Interviewer: What surface does this antibody Fv cover on its target, a bacterial polymerase nucleotidyl transferase domain-containing protein?

The target sequence is: MDRKKIDRIIKIYLKDLSKKIKVDKAILFGSAVSGRVSSDSDIDLLILSAAFTKMSSSERFDLLYSSRQSDETQMTPMDIFGLTLQEFGQASSLTIAGEIKETGREVYFS

The starting heavy and light chains are: VH: QVQLVQSGAEVKKPGASVKVSCKAFGYTFTSHEIHWVRQAPGQGLEWVGWIDPKNGVTNYAQKFQGRVTMTRDTSISTAYMELSRLRSDDTAVYYCARELVYLDAFDIWGQGTMVTVSS VL: DIQMTQSPSSVSASVGDRVTIACRASESILNYANWYQQRPGKAPQLLIYADDDLASGVPSRFSGSGSGTDFTLTINSLQPEDFATYYCQQGDVIRWTFGGGTKLEIK

Predicted structure:
Amino acid sequence: MDRKKIDRIIKIYLKDLSKKIKVDKAILFGSAVSGRVSSDSDIDLLILSAAFTKMSSSERFDLLYSSRQSDETQMTPMDIFGLTLQEFGQASSLTIAGEIKETGREVYFS
Amino acid sequence: QVQLVQSGAEVKKPGASVKVSCKAFGYTFTSHEIHWVRQAPGQGLEWVGWIDPKNGVTNYAQKFQGRVTMTRDTSISTAYMELSRLRSDDTAVYYCARELVYLDAFDIWGQGTMVTVSS
Amino acid sequence: DIQMTQSPSSVSASVGDRVTIACRASESILNYANWYQQRPGKAPQLLIYADDDLASGVPSRFSGSGSGTDFTLTINSLQPEDFATYYCQQGDVIRWTFGGGTKLEIK
Repeated sequence: MDRKKIDRIIKIYLKDLSKKIKVDKAILFGSAVSGRVSSDSDIDLLILSAAFTKMSSSERFDLLYSSRQSDETQMTPMDIFGLTLQEFGQASSLTIAGEIKETGREVYFS
Repeated sequence: QVQLVQSGAEVKKPGASVKVSCKAFGYTFTSHEIHWVRQAPGQGLEWVGWIDPKNGVTNYAQKFQGRVTMTRDTSISTAYMELSRLRSDDTAVYYCARELVYLDAFDIWGQGTMVTVSS
Repeated sequence: DIQMTQSPSSVSASVGDRVTIACRASESILNYANWYQQRPGKAPQLLIYADDDLASGVPSRFSGSGSGTDFTLTINSLQPEDFATYYCQQGDVIRWTFGGGTKLEIK
């Protein structure tokens, strides 16, 4: 998937998500950035938002995946995760969040 | 043919409000965000905000927060921008523009509405 | 907020010349630029979207490019109808920004 298509899908997704919560930052990671072949998704996104402070993991999952409201975002394999800025800042370098800090590409911040 | 047609020129006094309309023709009105962009005489383009006509969600430039309200009436395919507490530096041509579904670009523009604020 | 710095603010050129207009974004995030032409007394018209894609009906003498935070519009072999003001623009998910404009005048 080429860069323009990836960027377009991310913008579509983030605009739809932003209608529901304030997005503080979004970070692209995984195969779209690192070239790793271990991921089955075309787009791996970490969403940072203070709104997640009052949400369980299940509530975050439901919000993030229901925000794929266009054909483009629904038909593209995506892994989407949500953390607060505090949770992300506290993550160990040995976790997936720690890896995202080192190799992720910021694609949005408010 | 796809077009946006705006209401006519307005002359207002400082402190008044103005409401500009933008009627869509030739496409599904609810499928594209409508942006508002203004241009003071001899000046550049300034983004004011957008509305999603499907659900009425809006986003405004920081400069206009608290003074601008964008609405729409889907039954007549019309978007509106209301600017309150007008000042002389709000004198400008106000454009509506349609956002391309896949991109951040504005492919169709209204003809513009001159709003003059003078005492 | 992303800022778009456009240069030059004006340029004088002759028919047949090649002109390049530059735009720089303050940040390198999902960056591509859209370009508009505005003739005096008229609404702007889309020329280029997504850095380098020509809008419908735009002549091939117009081209665009982008790299990182730097974007350009090039007009090869200027024609009399190309004397207008040009704006770059970027959308940042929920907020939009225009460059200050470049007025292209006949020499």

Designer: It covers a lysine-rich helix, including Lys4, Lys11, Lys15 and Lys19, and a neighbouring strand around Val107 and Tyr108. All structures and binding effects here are computed predictions, with no experimental measurement behind them. Numbering is sequential along each chain. Binder residues are marked heavy or light, and the rest belong to the target.

Interviewer: How does the opening round, light V93M with light I94N, fare?

Designer: It ranks far lower than the start. Light Val93 originally sits against Leu14, Lys15 and Tyr108, while light Ile94 grazes Ser18 and Tyr108. The variant cannot be placed reliably, so its contacts offer no explanation.

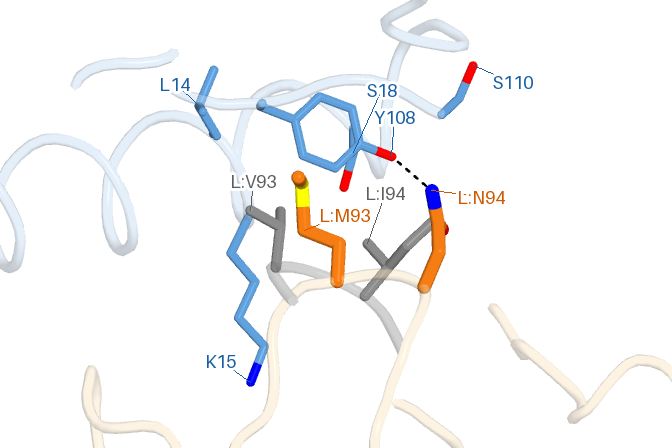
Light V93M and I94N near target Leu14, Ser18 and Tyr108, with old side chains gray, new ones orange and target residues blue. These views use one predicted model apiece and draw its polar contacts as dashes; a bond that most other predictions lack is treated as absent in the text.

Interviewer: What about heavy D104S with light Y32R?

Designer: That is a predicted loss. Heavy Asp104 forms a salt bridge with Lys11, which light Tyr32 only brushes. Removing an acid and adding a positive charge beside a lysine is plausibly unfavorable, though the new pose is uncertain.

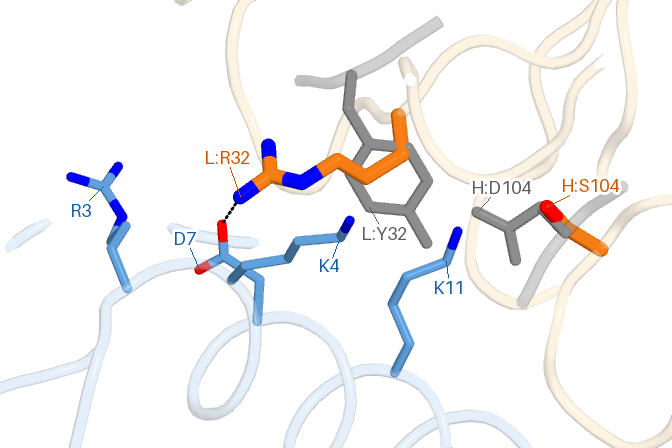
Light Y32R and heavy D104S with target Lys4, Asp7 and Lys11.

Interviewer: And heavy D52E with light I94M?

Designer: Predicted affinity falls. Heavy Glu52 keeps the salt bridge to Lys19 but lacks the aspartate's packing against it, while light Met94 settles against Ser18. The shorter acid may fit better, but either substitution could be responsible.

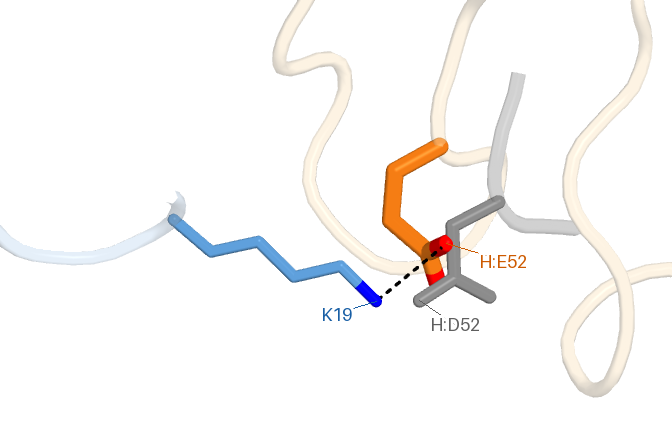
Heavy D52E beside target Lys19.

Interviewer: What happens with heavy D52L and light V93I?

Designer: The pair ranks lower. Heavy Leu52 touches Lys19 but cannot pair with its charge, and heavy Trp50 and Val57 lose that lysine. Light Ile93 trades Lys15 for Ser18. New contacts, including a hydrogen bond from heavy Tyr102 to Asp16, apparently do not compensate.

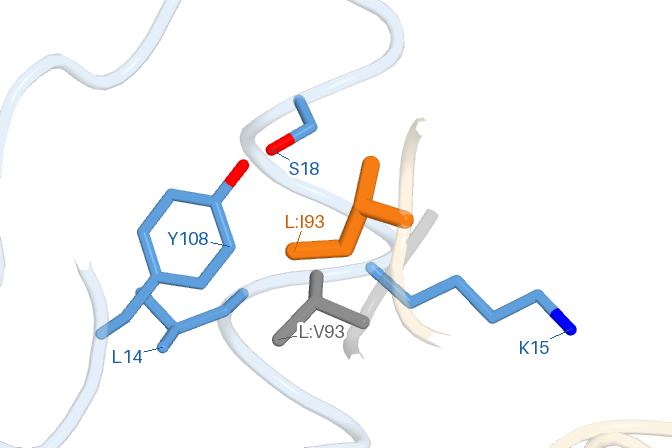
Light V93I among target Leu14, Lys15, Ser18 and Tyr108.

Interviewer: How does light Y32R do alongside light V93L?

Designer: It is inferior by the score. Light Arg32 gains a salt bridge to Asp7, and light Leu93 adds Ser18 to the valine's partners. These contacts look favorable and do not explain the result.

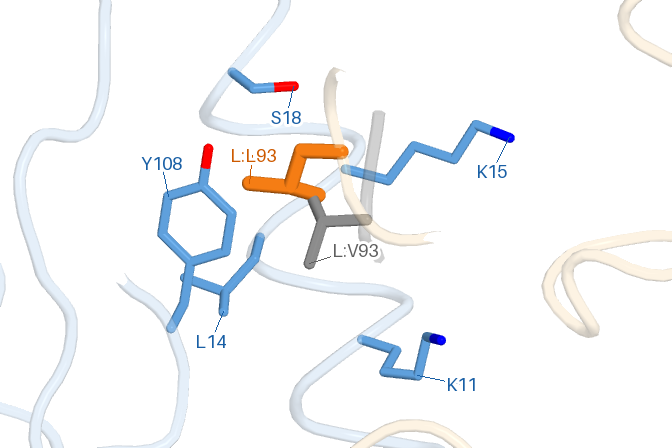
Light V93L with target Leu14, Lys15, Ser18 and Tyr108.

Interviewer: What do two aromatics, light L30Y and light V93F, bring?

Designer: The variant is predicted to bind worse. Light Leu30 lies across Asp7, Lys11 and Val107, whereas its replacement rests only on Tyr108. Light Phe93 keeps the valine's partners and adds Ser18, so the leucine's lost packing is one possible cause.

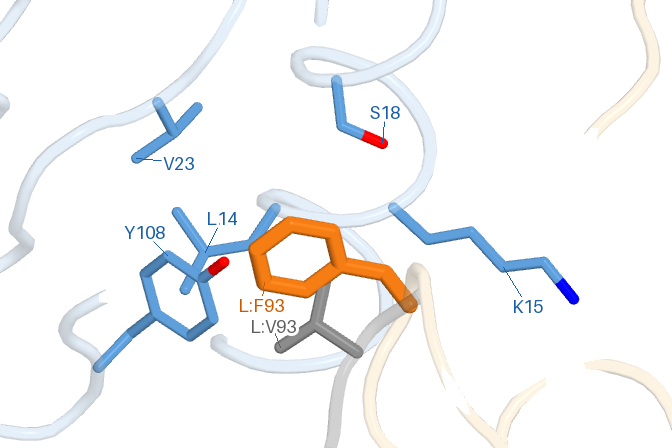
Light V93F near target Leu14, Ser18, Val23 and Tyr108.

Interviewer: Next is heavy E33Y with light D52R.

Designer: That gives a large predicted loss. Heavy Glu33 bridges Lys15 and Lys19, and light Asp52 pairs with Lys4. No dependable pose emerges, but removing acids at both ends of a positive helix, and reversing one charge, probably spoils the electrostatic match.

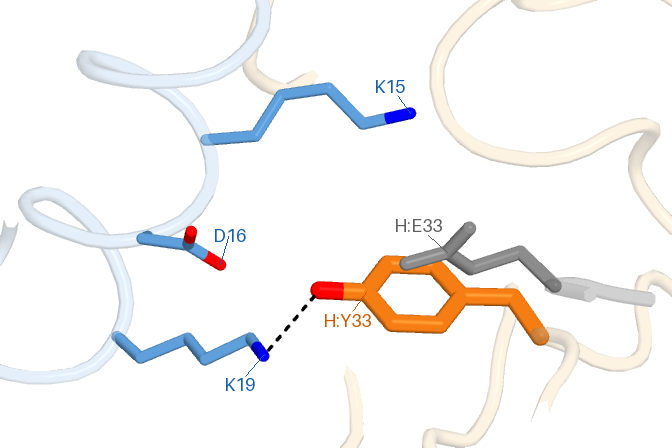
Heavy E33Y with target Lys15, Asp16 and Lys19.

Interviewer: And heavy W50E with light V93T?

Designer: It ranks lower, leaving the start as the best design so far. Heavy Trp50 lies against Lys15 and Lys19, and light Val93 against Leu14, Lys15 and Tyr108. Both substitutions reduce nonpolar surface, which may matter, but the modelled arrangement is too uncertain to tell.

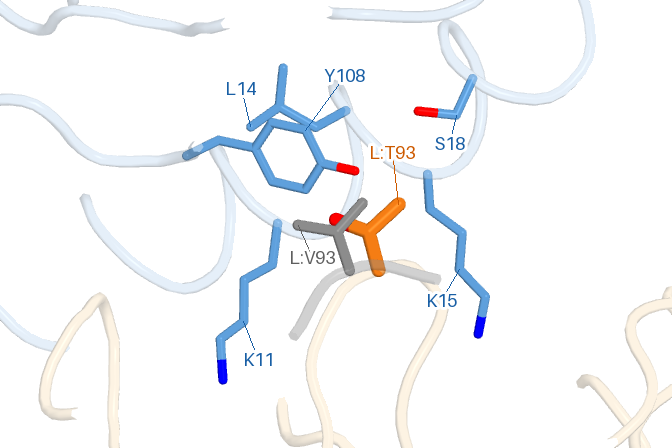
Light V93T near target Leu14, Lys15 and Tyr108.

Interviewer: What comes of light I29L with light W96F?

Designer: Predicted affinity rises, and both are carried forward. Light Leu29 keeps Val107 but loses Phe109 in this model, while light Phe96 skims Lys15 as the tryptophan does. Light Leu30 now also reaches Ile10, so its loop may sit better, though neither substitution can take sole credit.

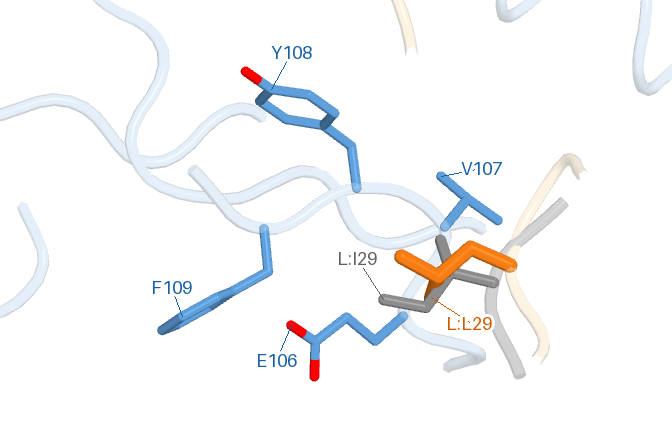
Light I29L beside target Glu106, Val107, Tyr108 and Phe109.

Interviewer: On that background, how do heavy L103D and light Y32F fare?

Designer: They rank far higher, making a new best design so far. Heavy Leu103 merely leans on Arg8, whereas aspartate adds a salt bridge, and light Asp53 gains one to the same arginine. Light Phe32 keeps the packing that tyrosine has in this background, on Lys4, Asp7 and Lys11, without its hydrogen bond to the Lys4 backbone. Pairing Arg8 is a likely benefit, but the two effects are not separated.

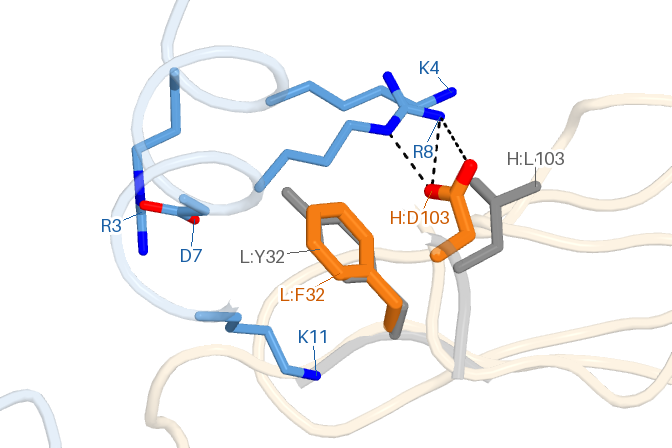
Light Y32F and heavy L103D with target Lys4, Asp7, Arg8 and Lys11.

Interviewer: What about light G91Y with light D92S?

Designer: Predicted affinity falls sharply. Light Gly91 hydrogen-bonds to Lys11 through its backbone. Tyrosine also bonds to that lysine and presses against it, while light Ser92 largely lets go of Tyr108. Several heavy-chain packing contacts vanish too, suggesting that added bulk may shift the interface.

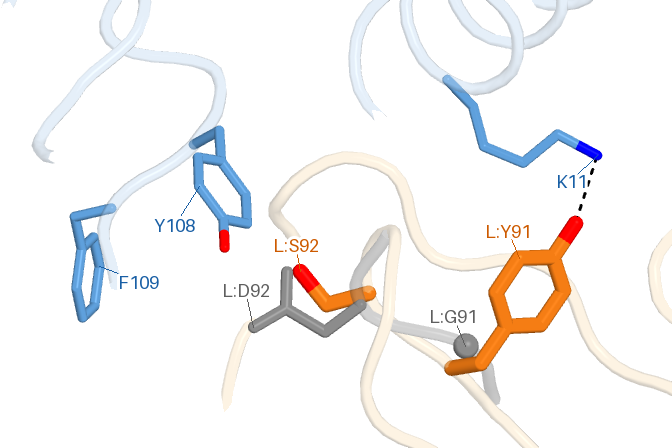
Light G91Y and D92S with target Lys11, Tyr108 and Phe109.

Interviewer: How does light L30Y do when paired with light I94L?

Designer: It ranks far lower. Light Tyr30 keeps Asp7, Ile10 and Val107 but loses both the packing and the backbone hydrogen bond with Lys11. Light Leu94 meets Ser18, yet light Leu29 leaves Val107 and heavy Trp50 leaves Lys15. The ring may fit poorly between helix and strand.

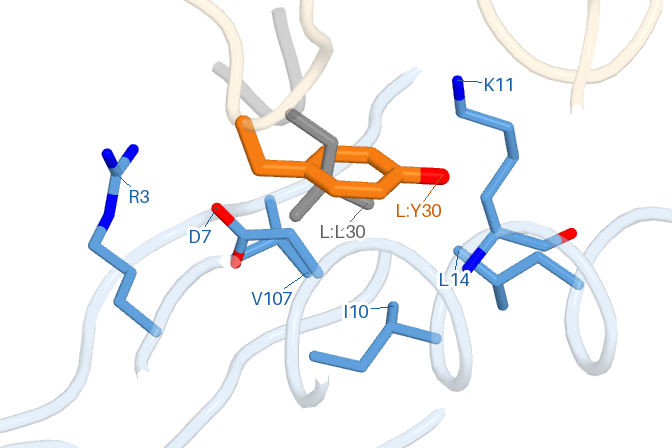
Light L30Y among target Asp7, Ile10, Lys11 and Val107.

Interviewer: And the round with heavy Y102L and light V93T?

Designer: It is predicted to bind much worse. Heavy Leu102 retains the tyrosine's partners, Ile12 and Glu72. Light Thr93 gives up Leu14 and Tyr108, touching only Lys11 and Lys15. A hydroxyl probably suits that hydrophobic patch less than a methyl, although the heavy-chain change may contribute.

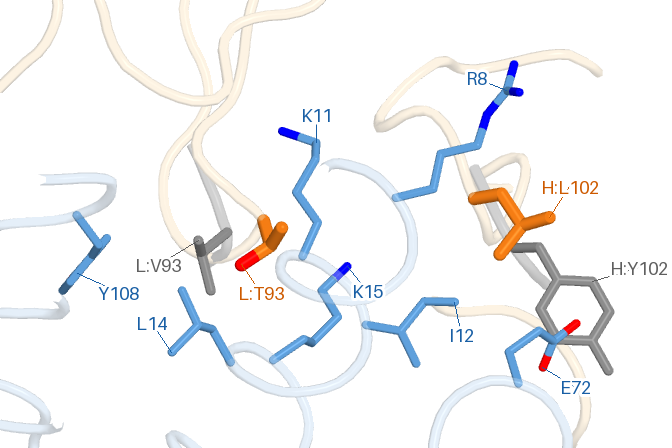
Light V93T and heavy Y102L with target Ile12, Leu14, Glu72 and Tyr108.

Interviewer: What follows from heavy E99D with heavy D104Q?

Designer: The result is far inferior by the score. Heavy Asp99 still pairs with Lys15, but heavy Gln104 replaces the Lys11 salt bridge with a hydrogen bond and packing, and heavy Tyr102 loses Glu72. Together with the earlier serine variant, this suggests that charge matters at heavy 104.

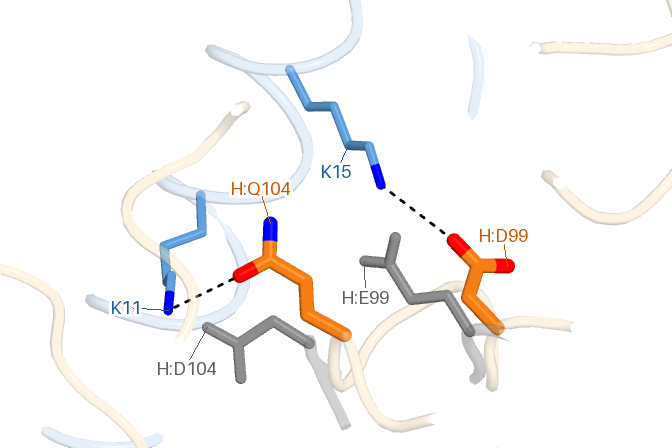
Heavy D104Q and E99D beside target Lys11 and Lys15.

Interviewer: Next is light L30V with a framework substitution, light Y49W.

Designer: That is a predicted loss. The shorter light Val30 no longer reaches Ile10. Light Tyr49 grazes Arg8, but tryptophan finds no lasting contact, and the bridge from light Asp53 to Arg8 disappears. Either change could account for it.

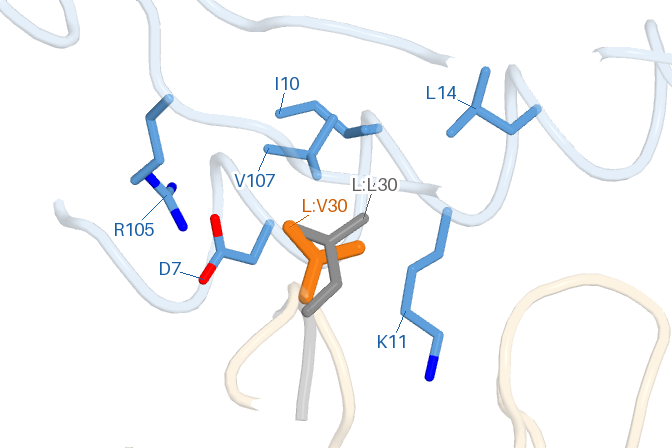
Light L30V near target Asp7, Ile10, Lys11 and Val107.

Interviewer: What about heavy E33D with light L29Y?

Designer: It is predicted to bind better and becomes the best design so far. Heavy Asp33 loses some packing on Lys15 but still bridges Lys15 and Lys19. Light Tyr29 keeps Val107 and exchanges the leucine's variable Phe109 contact for packing and a hydrogen bond with Glu106. That polar link may help, though its share is unknown.

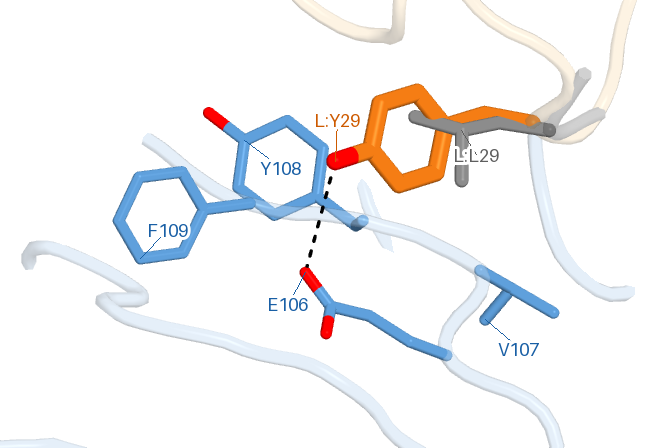
Light L29Y beside target Glu106, Val107, Tyr108 and Phe109.

Interviewer: How do light L30D and light Y49Q compare with that?

Designer: They rank lower. Light Asp30 finds a salt bridge to Arg3, but abandons the leucine's contacts and sits near the like charge of Asp7. Light Gln49 makes no consistent contact. Even on this positive helix, an acid seems a poor substitute for nonpolar packing.

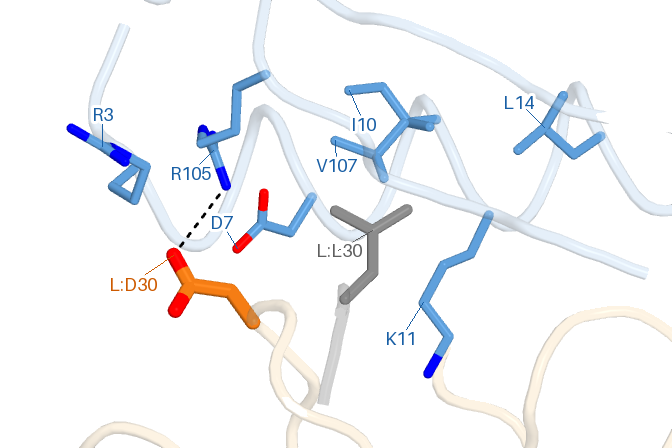
Light L30D with target Arg3, Asp7, Ile10 and Lys11.

Interviewer: And light G91E with light F96W?

Designer: Predicted affinity falls. Light Glu91 replaces the backbone hydrogen bond to Lys11 with packing and a salt bridge, and light Trp96 lies more closely against Lys15. The contacts do not explain the loss, though light 91 may have little room for a side chain.

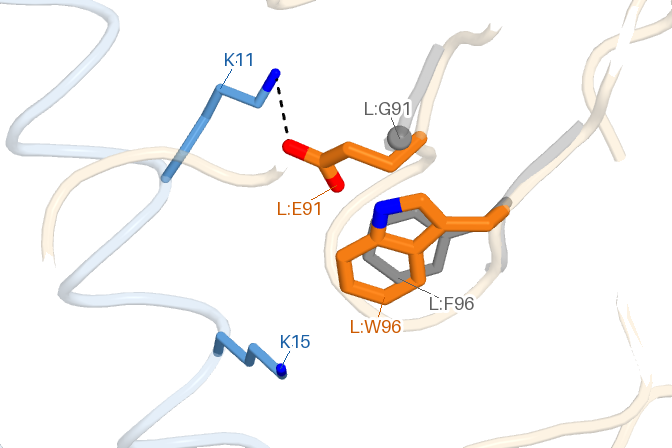
Light G91E and F96W beside target Lys11 and Lys15.

Interviewer: Which design ranks highest overall?

Designer: The one carrying heavy E33D and L103D with light I29Y, Y32F and W96F. It ranks far higher than the start, and its interface is predicted with confidence.

Its sequences are: VH: QVQLVQSGAEVKKPGASVKVSCKAFGYTFTSHDIHWVRQAPGQGLEWVGWIDPKNGVTNYAQKFQGRVTMTRDTSISTAYMELSRLRSDDTAVYYCARELVYDDAFDIWGQGTMVTVSS VL: DIQMTQSPSSVSASVGDRVTIACRASESYLNFANWYQQRPGKAPQLLIYADDDLASGVPSRFSGSGSGTDFTLTINSLQPEDFATYYCQQGDVIRFTFGGGTKLEIK

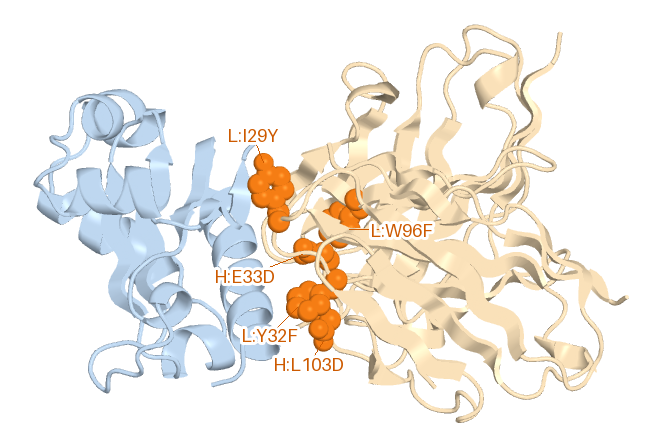
The whole final complex, with the target pale blue, the binder pale orange and side chains that differ from the start as orange spheres.

Interviewer: What does this target want from a binder?

Designer: The predictions favor acids matched to the helix's positive residues: light Asp52 and Asp53 for Lys4, heavy Asp103 and light Asp53 for Arg8, heavy Asp104 for Lys11, and heavy Asp33, Asp52 and Glu99 around Lys15 and Lys19.

They also favor well-sized packing groups. Light Leu30 and Val93 span helix and strand, heavy Trp50 and light Phe32 lie against the lysines, and light Tyr29 reaches Glu106. Glycine is preferred at light 91, where the backbone meets Lys11.

Since substitutions come in pairs, these preferences are inferences. They argue against removing the paired acids, placing arginine near the positive helix, enlarging light 91, or changing the size or polarity of light 30 and 93, even when doing so adds a contact.